Scientist: This site mixes exposed aromatic rings, loop backbone and lysines, so a binder must cover greasy surface without stranding polar groups. The target is a Nudix hydrolase domain-containing protein from the Patescibacteria group.

Its sequence is: MTKKHKIVCAIIINDRGKVLLIKRGRKPFVNYWALISGIGESKKGIKPQKGVIEEVNCDLQTESFKGKHLFSLPIKGDQKTKEVVVFVGRVSEKEIEVNPPYSIEYKWFTLDKLKSIKKLAFNHKEIIEKYINESCFSLRSSK

The starting 64-residue minibinder is: MSDYDLRLAGLSTAEIYRQQTEEDFEASIRYLRRQIAALGPDSGKYRRMLADTLADREAWRRAQ

Modelled complex:
């Protein structure tokens, strides 16, 4: 039984509720904004939780990402990838630094600004929309 | 880190855009076409992204 690979993806938030995106310097989608994502060594049996920390370190040069699994989305039409495993968490903001060509820029976006990004890579708009919907529900429930 | 990767380091958005290659655009187009084929009638978002990407490639080609 051959398992498809998983993609890991990190939604990184700060105390003001903004989300960090990086600008991609490598194909595909060079010069697009994106969440931090990648294969996370899943082909080598590395668990997604560890894999996402390594992907954040690759793009932001910090091992400080602390997050939890939020949801997974299936990938349709990709013969080799089963799903995107999405984590939400935080980094030590003083430790982050882009790592060209993987990330050539980073920026913190408000949720409203995220909705208007035109050049957003892959399916990251879908991931962000799902996050926004779940965050809105969670905030409502906490009252 | 490859010479290509080092060439991109420290460049502005406009400089990175100009230094793209045909393969950079083709990699994005391949991703989008696979999604469109797999999702069929539900592929509207990816069809819009593909149209934008093709327009960007044409603009890039004219600027070479």
């Amino acid at each position: 039984m051959t398992k498809k690979h998983k993609i890991v993806c990190a939604i990184i938030i700060n105390d003001r509720g903004k989300v960090l995106l990086i600008k991609r310097g490598r194909k595909p989608f060079v010069n697009y904004w994106a969440l931090i994502s990648g294969i996370g060594e899943s082909k080598k049996g590395i668990k997604p939780q560890k894999g996402v920390i390594e992907e954040v370190n690759c793009d932001l040069q910090t091992e400080s990402f602390k997050g939890k699994h939020l949801f997974s989305l299936p990938i349709k039409g990709d013969q080799k990838t089963k799903e995107v495993v999405v984590f939400v968490g935080r980094v030590s903001e003083k430790e982050i630094e882009v790592n060209p060509p993987y990330s050539i820029e980073y920026k913190w976006f408000t949720l409203d600004k995220l909705k208007s990004i035109k050049k957003l890579a892959f399916n990251h708009k879908e991931i962000i929309e799902k996050y926004i919907n779940e965050s809105c529900f969670s905030l409502r429930s906490s009252k | 880190m490859s010479d290509y990767d080092l060439r991109l380091a420290g460049l502005s958005t406009a400089e990175i855009y100009r230094q793209q290659t045909e393969e950079d655009f083709e990699a994005s187009i391949r991703y989008l076409r696979r999604q469109i084929a797999a999702l069929g009638p539900d592929s509207g978002k990816y069809r819009r992204m593909l149209a934008d990407t093709l327009a960007d490639r044409e603009a890039w080609r004219r600027a070479q």

Colleague: All the structures and outcomes we discuss are model predictions, not experimental results. Each design is made from the baseline, the best so far, and compared with it.

Scientist: What does Y46R/T53F/D56E do in the binder's third helix?

Colleague: It is predicted to weaken binding. In the baseline, Tyr46 grazes target Phe122, Asn123 and Glu126, Thr53 hydrogen-bonds to target Tyr32, and Asp56 forms a salt bridge with target Lys119. The mutant cannot be placed reliably, so the cause is unclear.

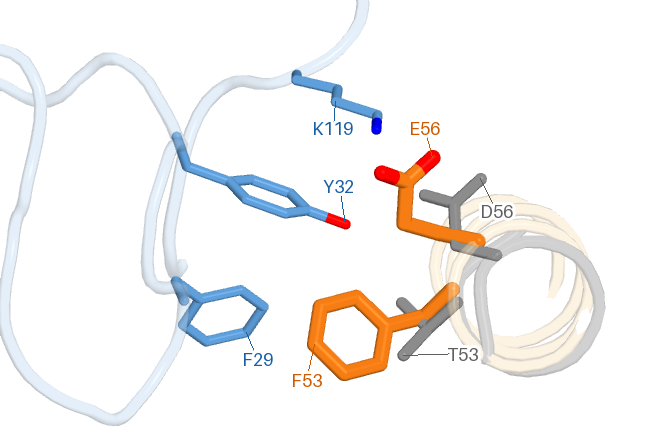
T53F/D56E overlaid on the baseline pose, with old side chains gray, new ones orange, and target Phe29, Tyr32 and Lys119 blue. Only one of the repeated predictions is pictured each time, with dashes for its possible hydrogen bonds; only those that persist from model to model count as bonds in the text.

Scientist: And D5T/Y31F/A38L?

Colleague: Predicted binding is weaker, with no dependable pose. Originally Asp5 meets target Pro101, Ala38 meets target Gly77, and Tyr31 lies against target Phe29 and Phe122. Losing the tyrosine hydroxyl or crowding the glycine could matter, but neither is isolated.

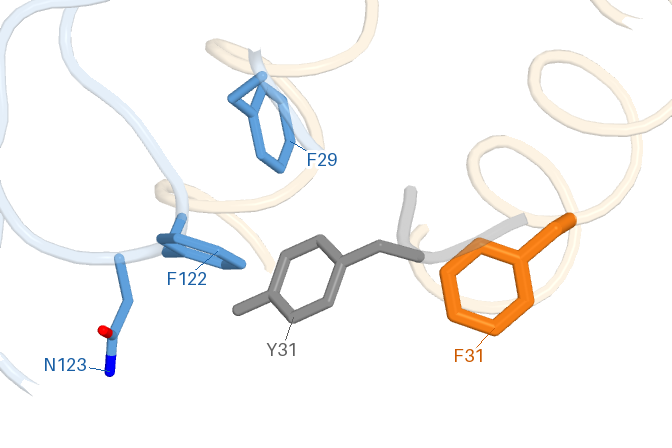
Y31F overlaid on the baseline pose, beside target Phe29, Phe122 and Asn123.

Scientist: How about Y4R/Q20A/Y31L?

Colleague: That is predicted to be deleterious. Binder Tyr4 has no lasting contact, while Gln20 rests against target Val30. Shortening it and removing the binder's Tyr31 ring may cost packing, though the new placement is uncertain.

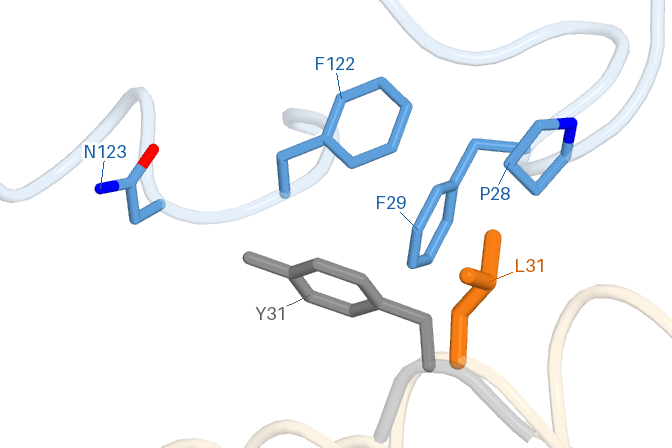
Y31L overlaid on the baseline pose, near target Pro28, Phe29, Phe122 and Asn123.

Scientist: What about T53V alone?

Colleague: It is predicted to strengthen binding and becomes the baseline. Valine gives up threonine's hydrogen bond to target Tyr32 and only brushes that residue. The side chains are similar in size, so I infer that a small nonpolar group suits this spot better than a hydroxyl, which must shed water.

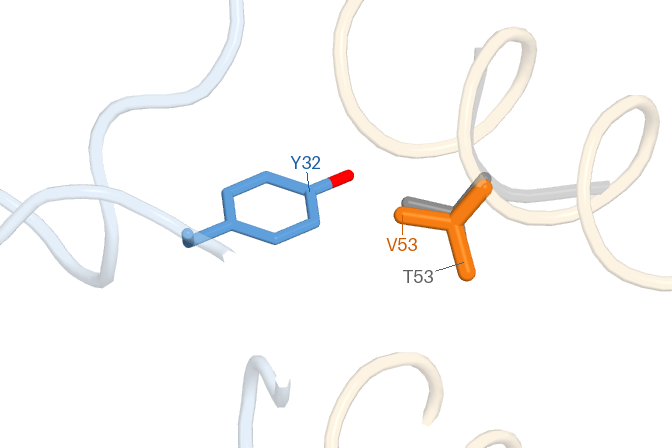
T53V beside target Tyr32.

Scientist: What happens with E23W/K45T/M49N?

Colleague: Predicted binding is much weaker. The mutations remove Glu23 from beside target Lys27, Lys45 from its salt bridge with target Glu129, and Met49 from against target Phe29. Charge and hydrophobic cover change together, and no reliable pose emerges to separate them.

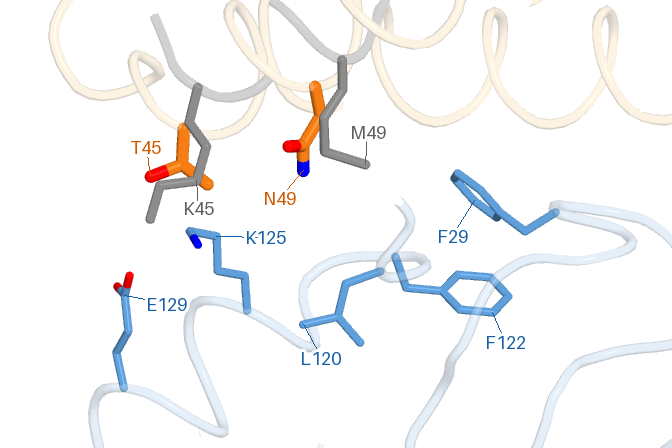
M49N/K45T with target Phe29, Leu120, Phe122, Lys125 and Glu129.

Scientist: And A9Q/D24I?

Colleague: It is predicted to be strongly deleterious. Binder Ala9 has no persistent partner, whereas Asp24, on the second helix, sits against target Lys27 and Val30. Isoleucine cannot hydrogen-bond to that loop's backbone, a possible cause, though the mutant's placement is unresolved.

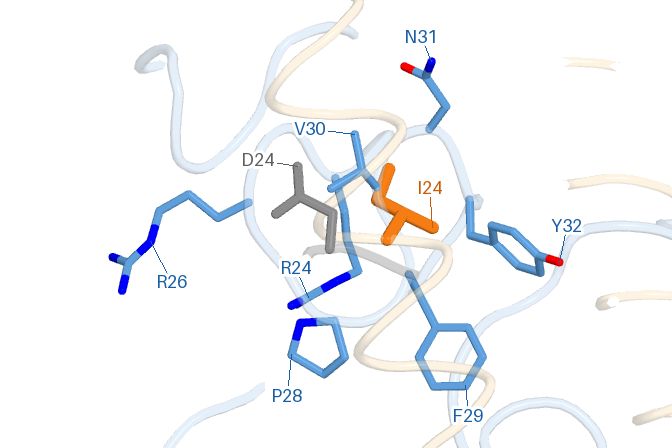
D24I overlaid on the baseline pose, near target Pro28, Phe29 and Val30.

Scientist: What does E58A/R62A do?

Colleague: Predicted binding is stronger, and both mutations carry forward. Neither position steadily touches the target before or after, so contacts don't explain it. Alanine favors helices and might stabilize the end of the binder's third helix.

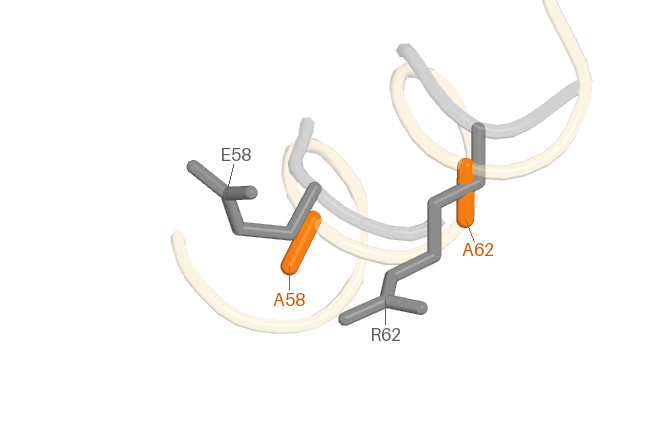
E58A/R62A, with no target residue near enough to draw.

Scientist: How does E23W/D24E/R34Q fare?

Colleague: It is predicted to weaken binding greatly, leaving no trustworthy pose. In the baseline, Glu23 meets target Lys27, Asp24 meets target Val30, and Arg34 skims target Gly77. Larger side chains at binder positions 23 and 24 may fit the loop poorly.

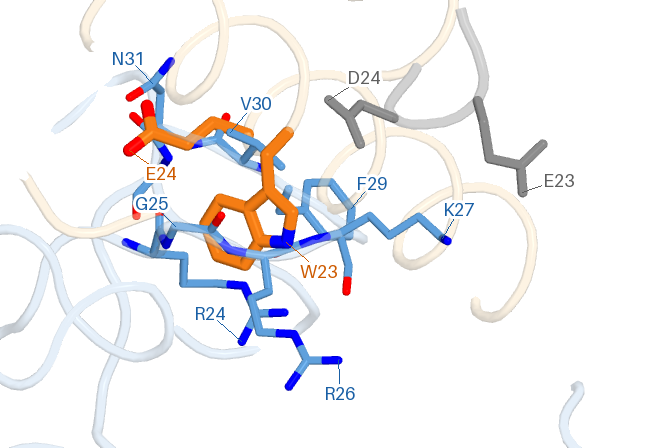
E23W/D24E overlaid on the baseline pose, near target Lys27, Phe29 and Val30.

Scientist: And A14I/D24Q/Q35F?

Colleague: Predicted binding is far weaker, and the binder sits differently. Its Gln24 keeps contact with target Val30 and hydrogen-bonds to that residue's backbone. Binder position 35 trades a hydrogen bond to the target's Lys76 backbone for contact with target Pro100, while position 14 stays unengaged. Losing that polar anchor may let the binder move.

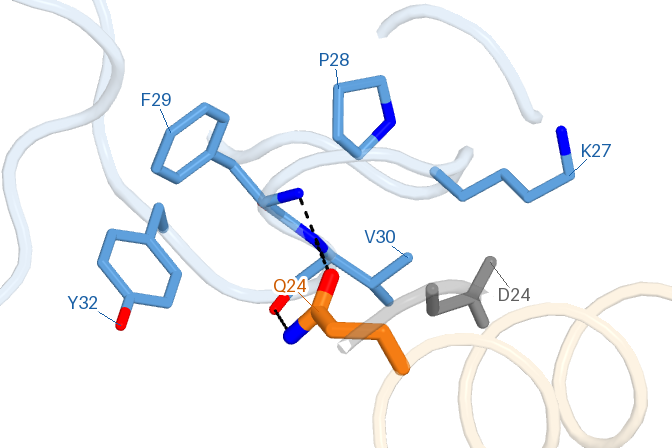
D24Q with target Lys27, Pro28, Phe29, Val30 and Tyr32.

Scientist: What about S28D/Y46E/D56A?

Colleague: This design is predicted to be highly deleterious. In the baseline, Ser28 hydrogen-bonds to the target's Phe29 backbone, Tyr46 leans on target Asn123, and Asp56 pairs with target Lys119. Burying new carboxylates while deleting a salt bridge could be costly, but there is no credible pose to inspect.

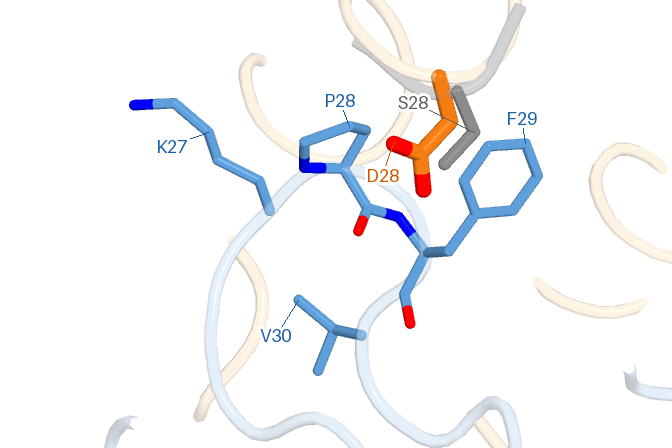
S28D overlaid on the baseline pose, beside target Lys27, Pro28, Phe29 and Val30.

Scientist: And Y31N by itself?

Colleague: It is predicted to weaken binding sharply. Binder Tyr31 lies against target Phe29 and Phe122 and hydrogen-bonds to the target's Asn123 backbone. With asparagine, the binder adopts another pose, where that residue meets target Ile104. The short amide probably cannot replace a ring that covers aromatic surface while carrying a hydroxyl to the backbone.

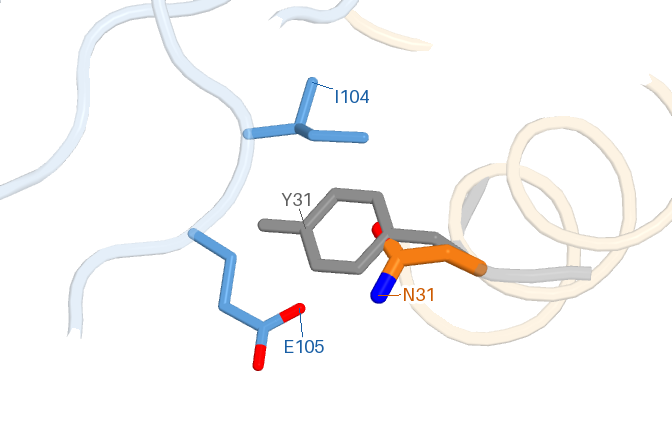
Y31N with the old binder overlaid on the new pose, near target Ile104 and Glu105.

Scientist: What comes of T13P/P41A/K45D?

Colleague: It is predicted to be beneficial and becomes the baseline. Binder position 45 loses its salt bridge to target Glu129 and now grazes target Lys125, while positions 13 and 41 remain without stable contacts. The pose shifts: binder Gln20 leaves target Val30, and binder Asp24 gains hydrogen bonds to the backbone of target Phe29 and Val30. That seating may explain the gain, though no single mutation can take credit.

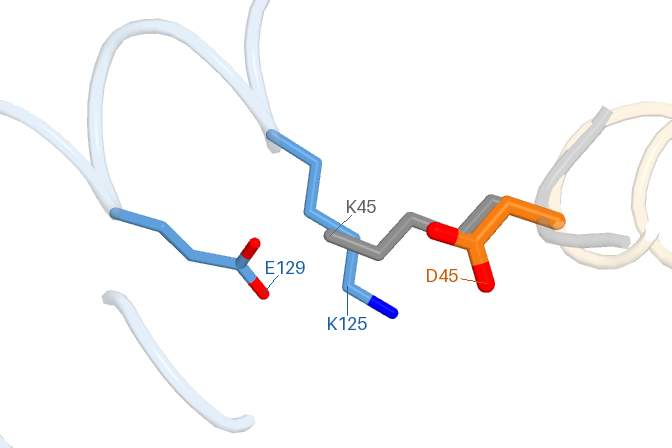
K45D with target Lys125 and Glu129.

Scientist: How about S28Q/R30A?

Colleague: Predicted binding is weaker. Binder Gln28 still touches target Phe29 and adds a hydrogen bond to target Tyr32, but loses serine's bond to the Phe29 backbone. Binder position 30 has no regular partner either way. The backbone bond may be worth more than its replacement.

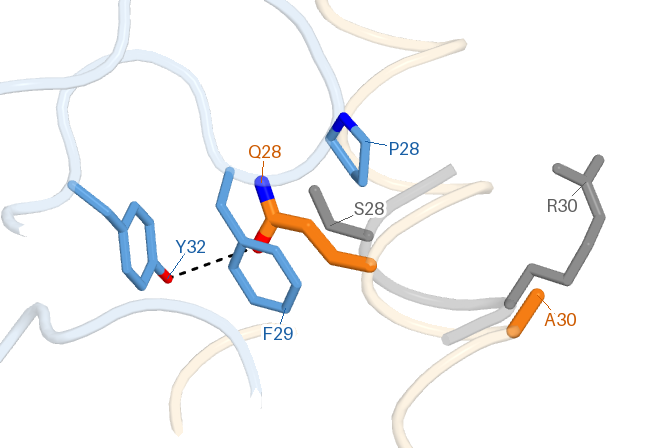
S28Q/R30A with target Pro28, Phe29 and Tyr32.

Scientist: And L39A/D45K?

Colleague: The pair is predicted to be deleterious. Binder Lys45 regains the salt bridge to target Glu129 in place of aspartate's light contact with target Lys125, and Ala39 loses leucine's glancing touch on target Lys76. Restoring a salt bridge does not guarantee a gain, although either mutation could be responsible.

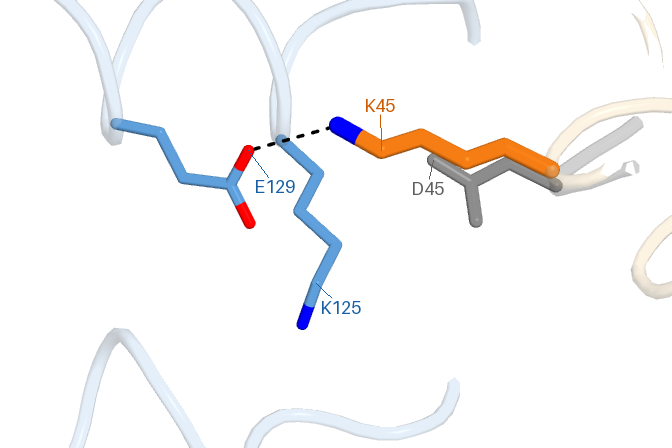
D45K with target Lys125 and Glu129.

Scientist: What does S28A/M49L do?

Colleague: It is predicted to weaken binding substantially. Both new side chains still contact target Phe29, but alanine cannot make serine's backbone hydrogen bond. The pose shifts, bringing binder Arg48 near target Lys125. The missing bond, leucine's branched shape and charge repulsion could each contribute.

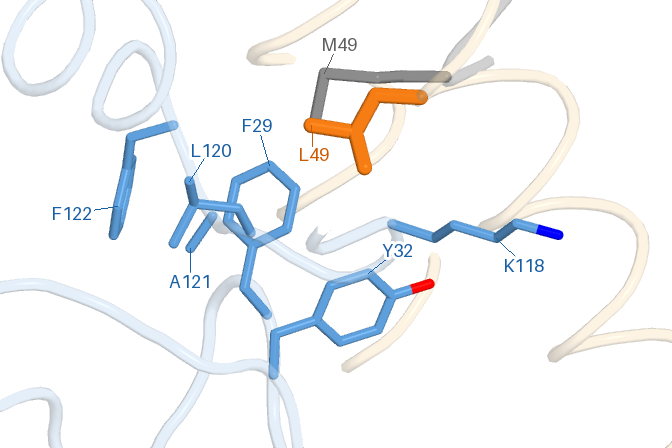
M49L with target Phe29, Tyr32, Leu120 and Phe122.

Scientist: And D24T/M49Q?

Colleague: Predicted binding is much weaker. Binder Thr24 touches target Val30 but lacks aspartate's backbone hydrogen bonds and its contact with target Lys27. Binder Gln49 stays on target Phe29 and adds bonds to the backbone of target Leu120 and Phe122, while binder Tyr46 leaves target Asn123. The new bonds apparently do not repay the losses.

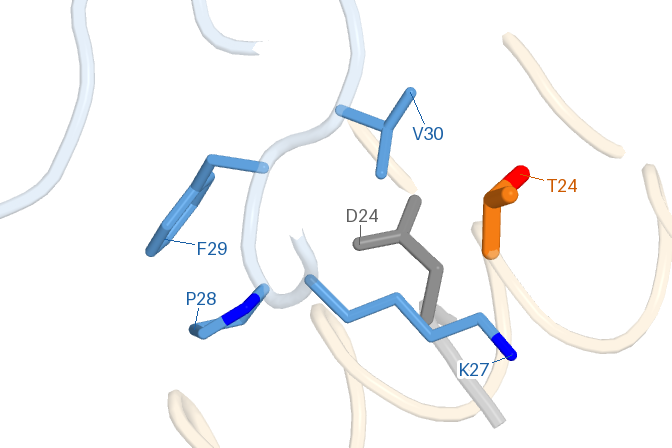
D24T with target Lys27, Pro28, Phe29 and Val30.

Scientist: What about S28R/L39K?

Colleague: That is predicted to weaken binding. Binder Arg28 lies against target Phe29 and Tyr32, bonding to the backbone of target Val30 instead of Phe29. Binder position 39 exchanges a slight touch on target Lys76 for a salt bridge with target Glu126, to which binder Tyr46 also bonds. However, binder Met49 comes off target Phe29, so disturbed packing there may outweigh the additions.

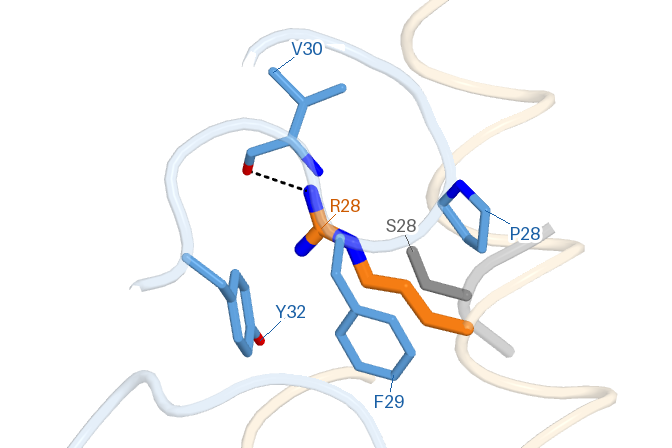
S28R with target Pro28, Phe29, Val30 and Tyr32.

Scientist: How does E23G/D24E/V53I fare?

Colleague: It is predicted to be deleterious. Binder Gly23 loses the salt bridge to target Lys27. Binder Glu24 stays against target Lys27 and Val30 but loses the backbone hydrogen bonds, suggesting that length matters even when charge is kept. Binder Ile53 touches target Tyr32 more fully than valine does, though its own effect is unknown.

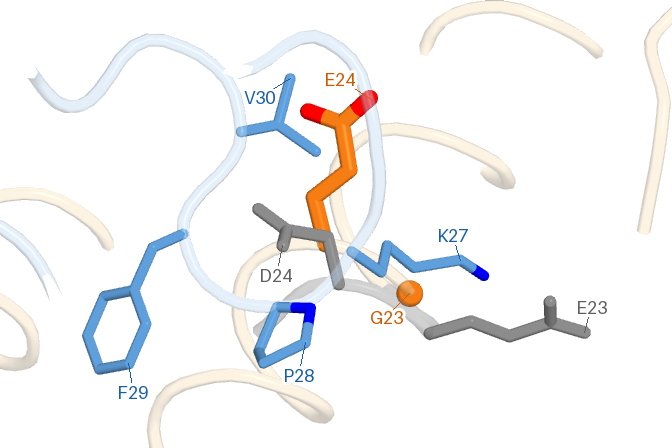
D24E/E23G with target Lys27, Pro28, Phe29 and Val30.

Scientist: Which design is best overall?

Colleague: The one carrying T13P/P41A/K45D/T53V/E58A/R62A. Its predicted binding is far stronger than the starting design's, and its interface is modelled with confidence.

Its sequence is: MSDYDLRLAGLSPAEIYRQQTEEDFEASIRYLRRQIAALGADSGDYRRMLADVLADRAAWRAAQ

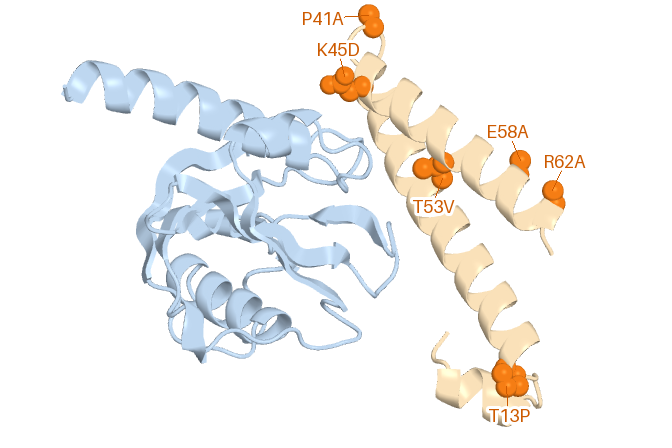
The final complex, with the target pale blue, the binder pale orange, and side chains that differ from the start as orange spheres.

Scientist: So what does this target want from a binder?

Colleague: The predictions favor nonpolar cover around target Phe29, together with hydrogen bonds to loop backbone. On the binder's second helix, that means a short carboxylate at Asp24, a small hydroxyl at Ser28, and Tyr31 spanning target Phe29 and Phe122 to reach the Asn123 backbone. Of these, only Tyr31 is tested by a lone mutation.

Binder Leu32 and Met49 complete the cover, and Tyr46 rests on target Asn123. The binder's small Ala27 and Ala38 fit against target Pro28 and Gly77, and its Gln35 amide bonds to the target's Lys76 backbone. Acidic binder residues Glu23 and Asp56 pair with target Lys27 and Lys119, and valine is favored over threonine at binder position 53.

The predictions disfavor designs that replace the binder's Tyr31 or Met49, or change the length or chemistry of its Asp24 or Ser28, even when new hydrogen bonds or salt bridges appear in exchange.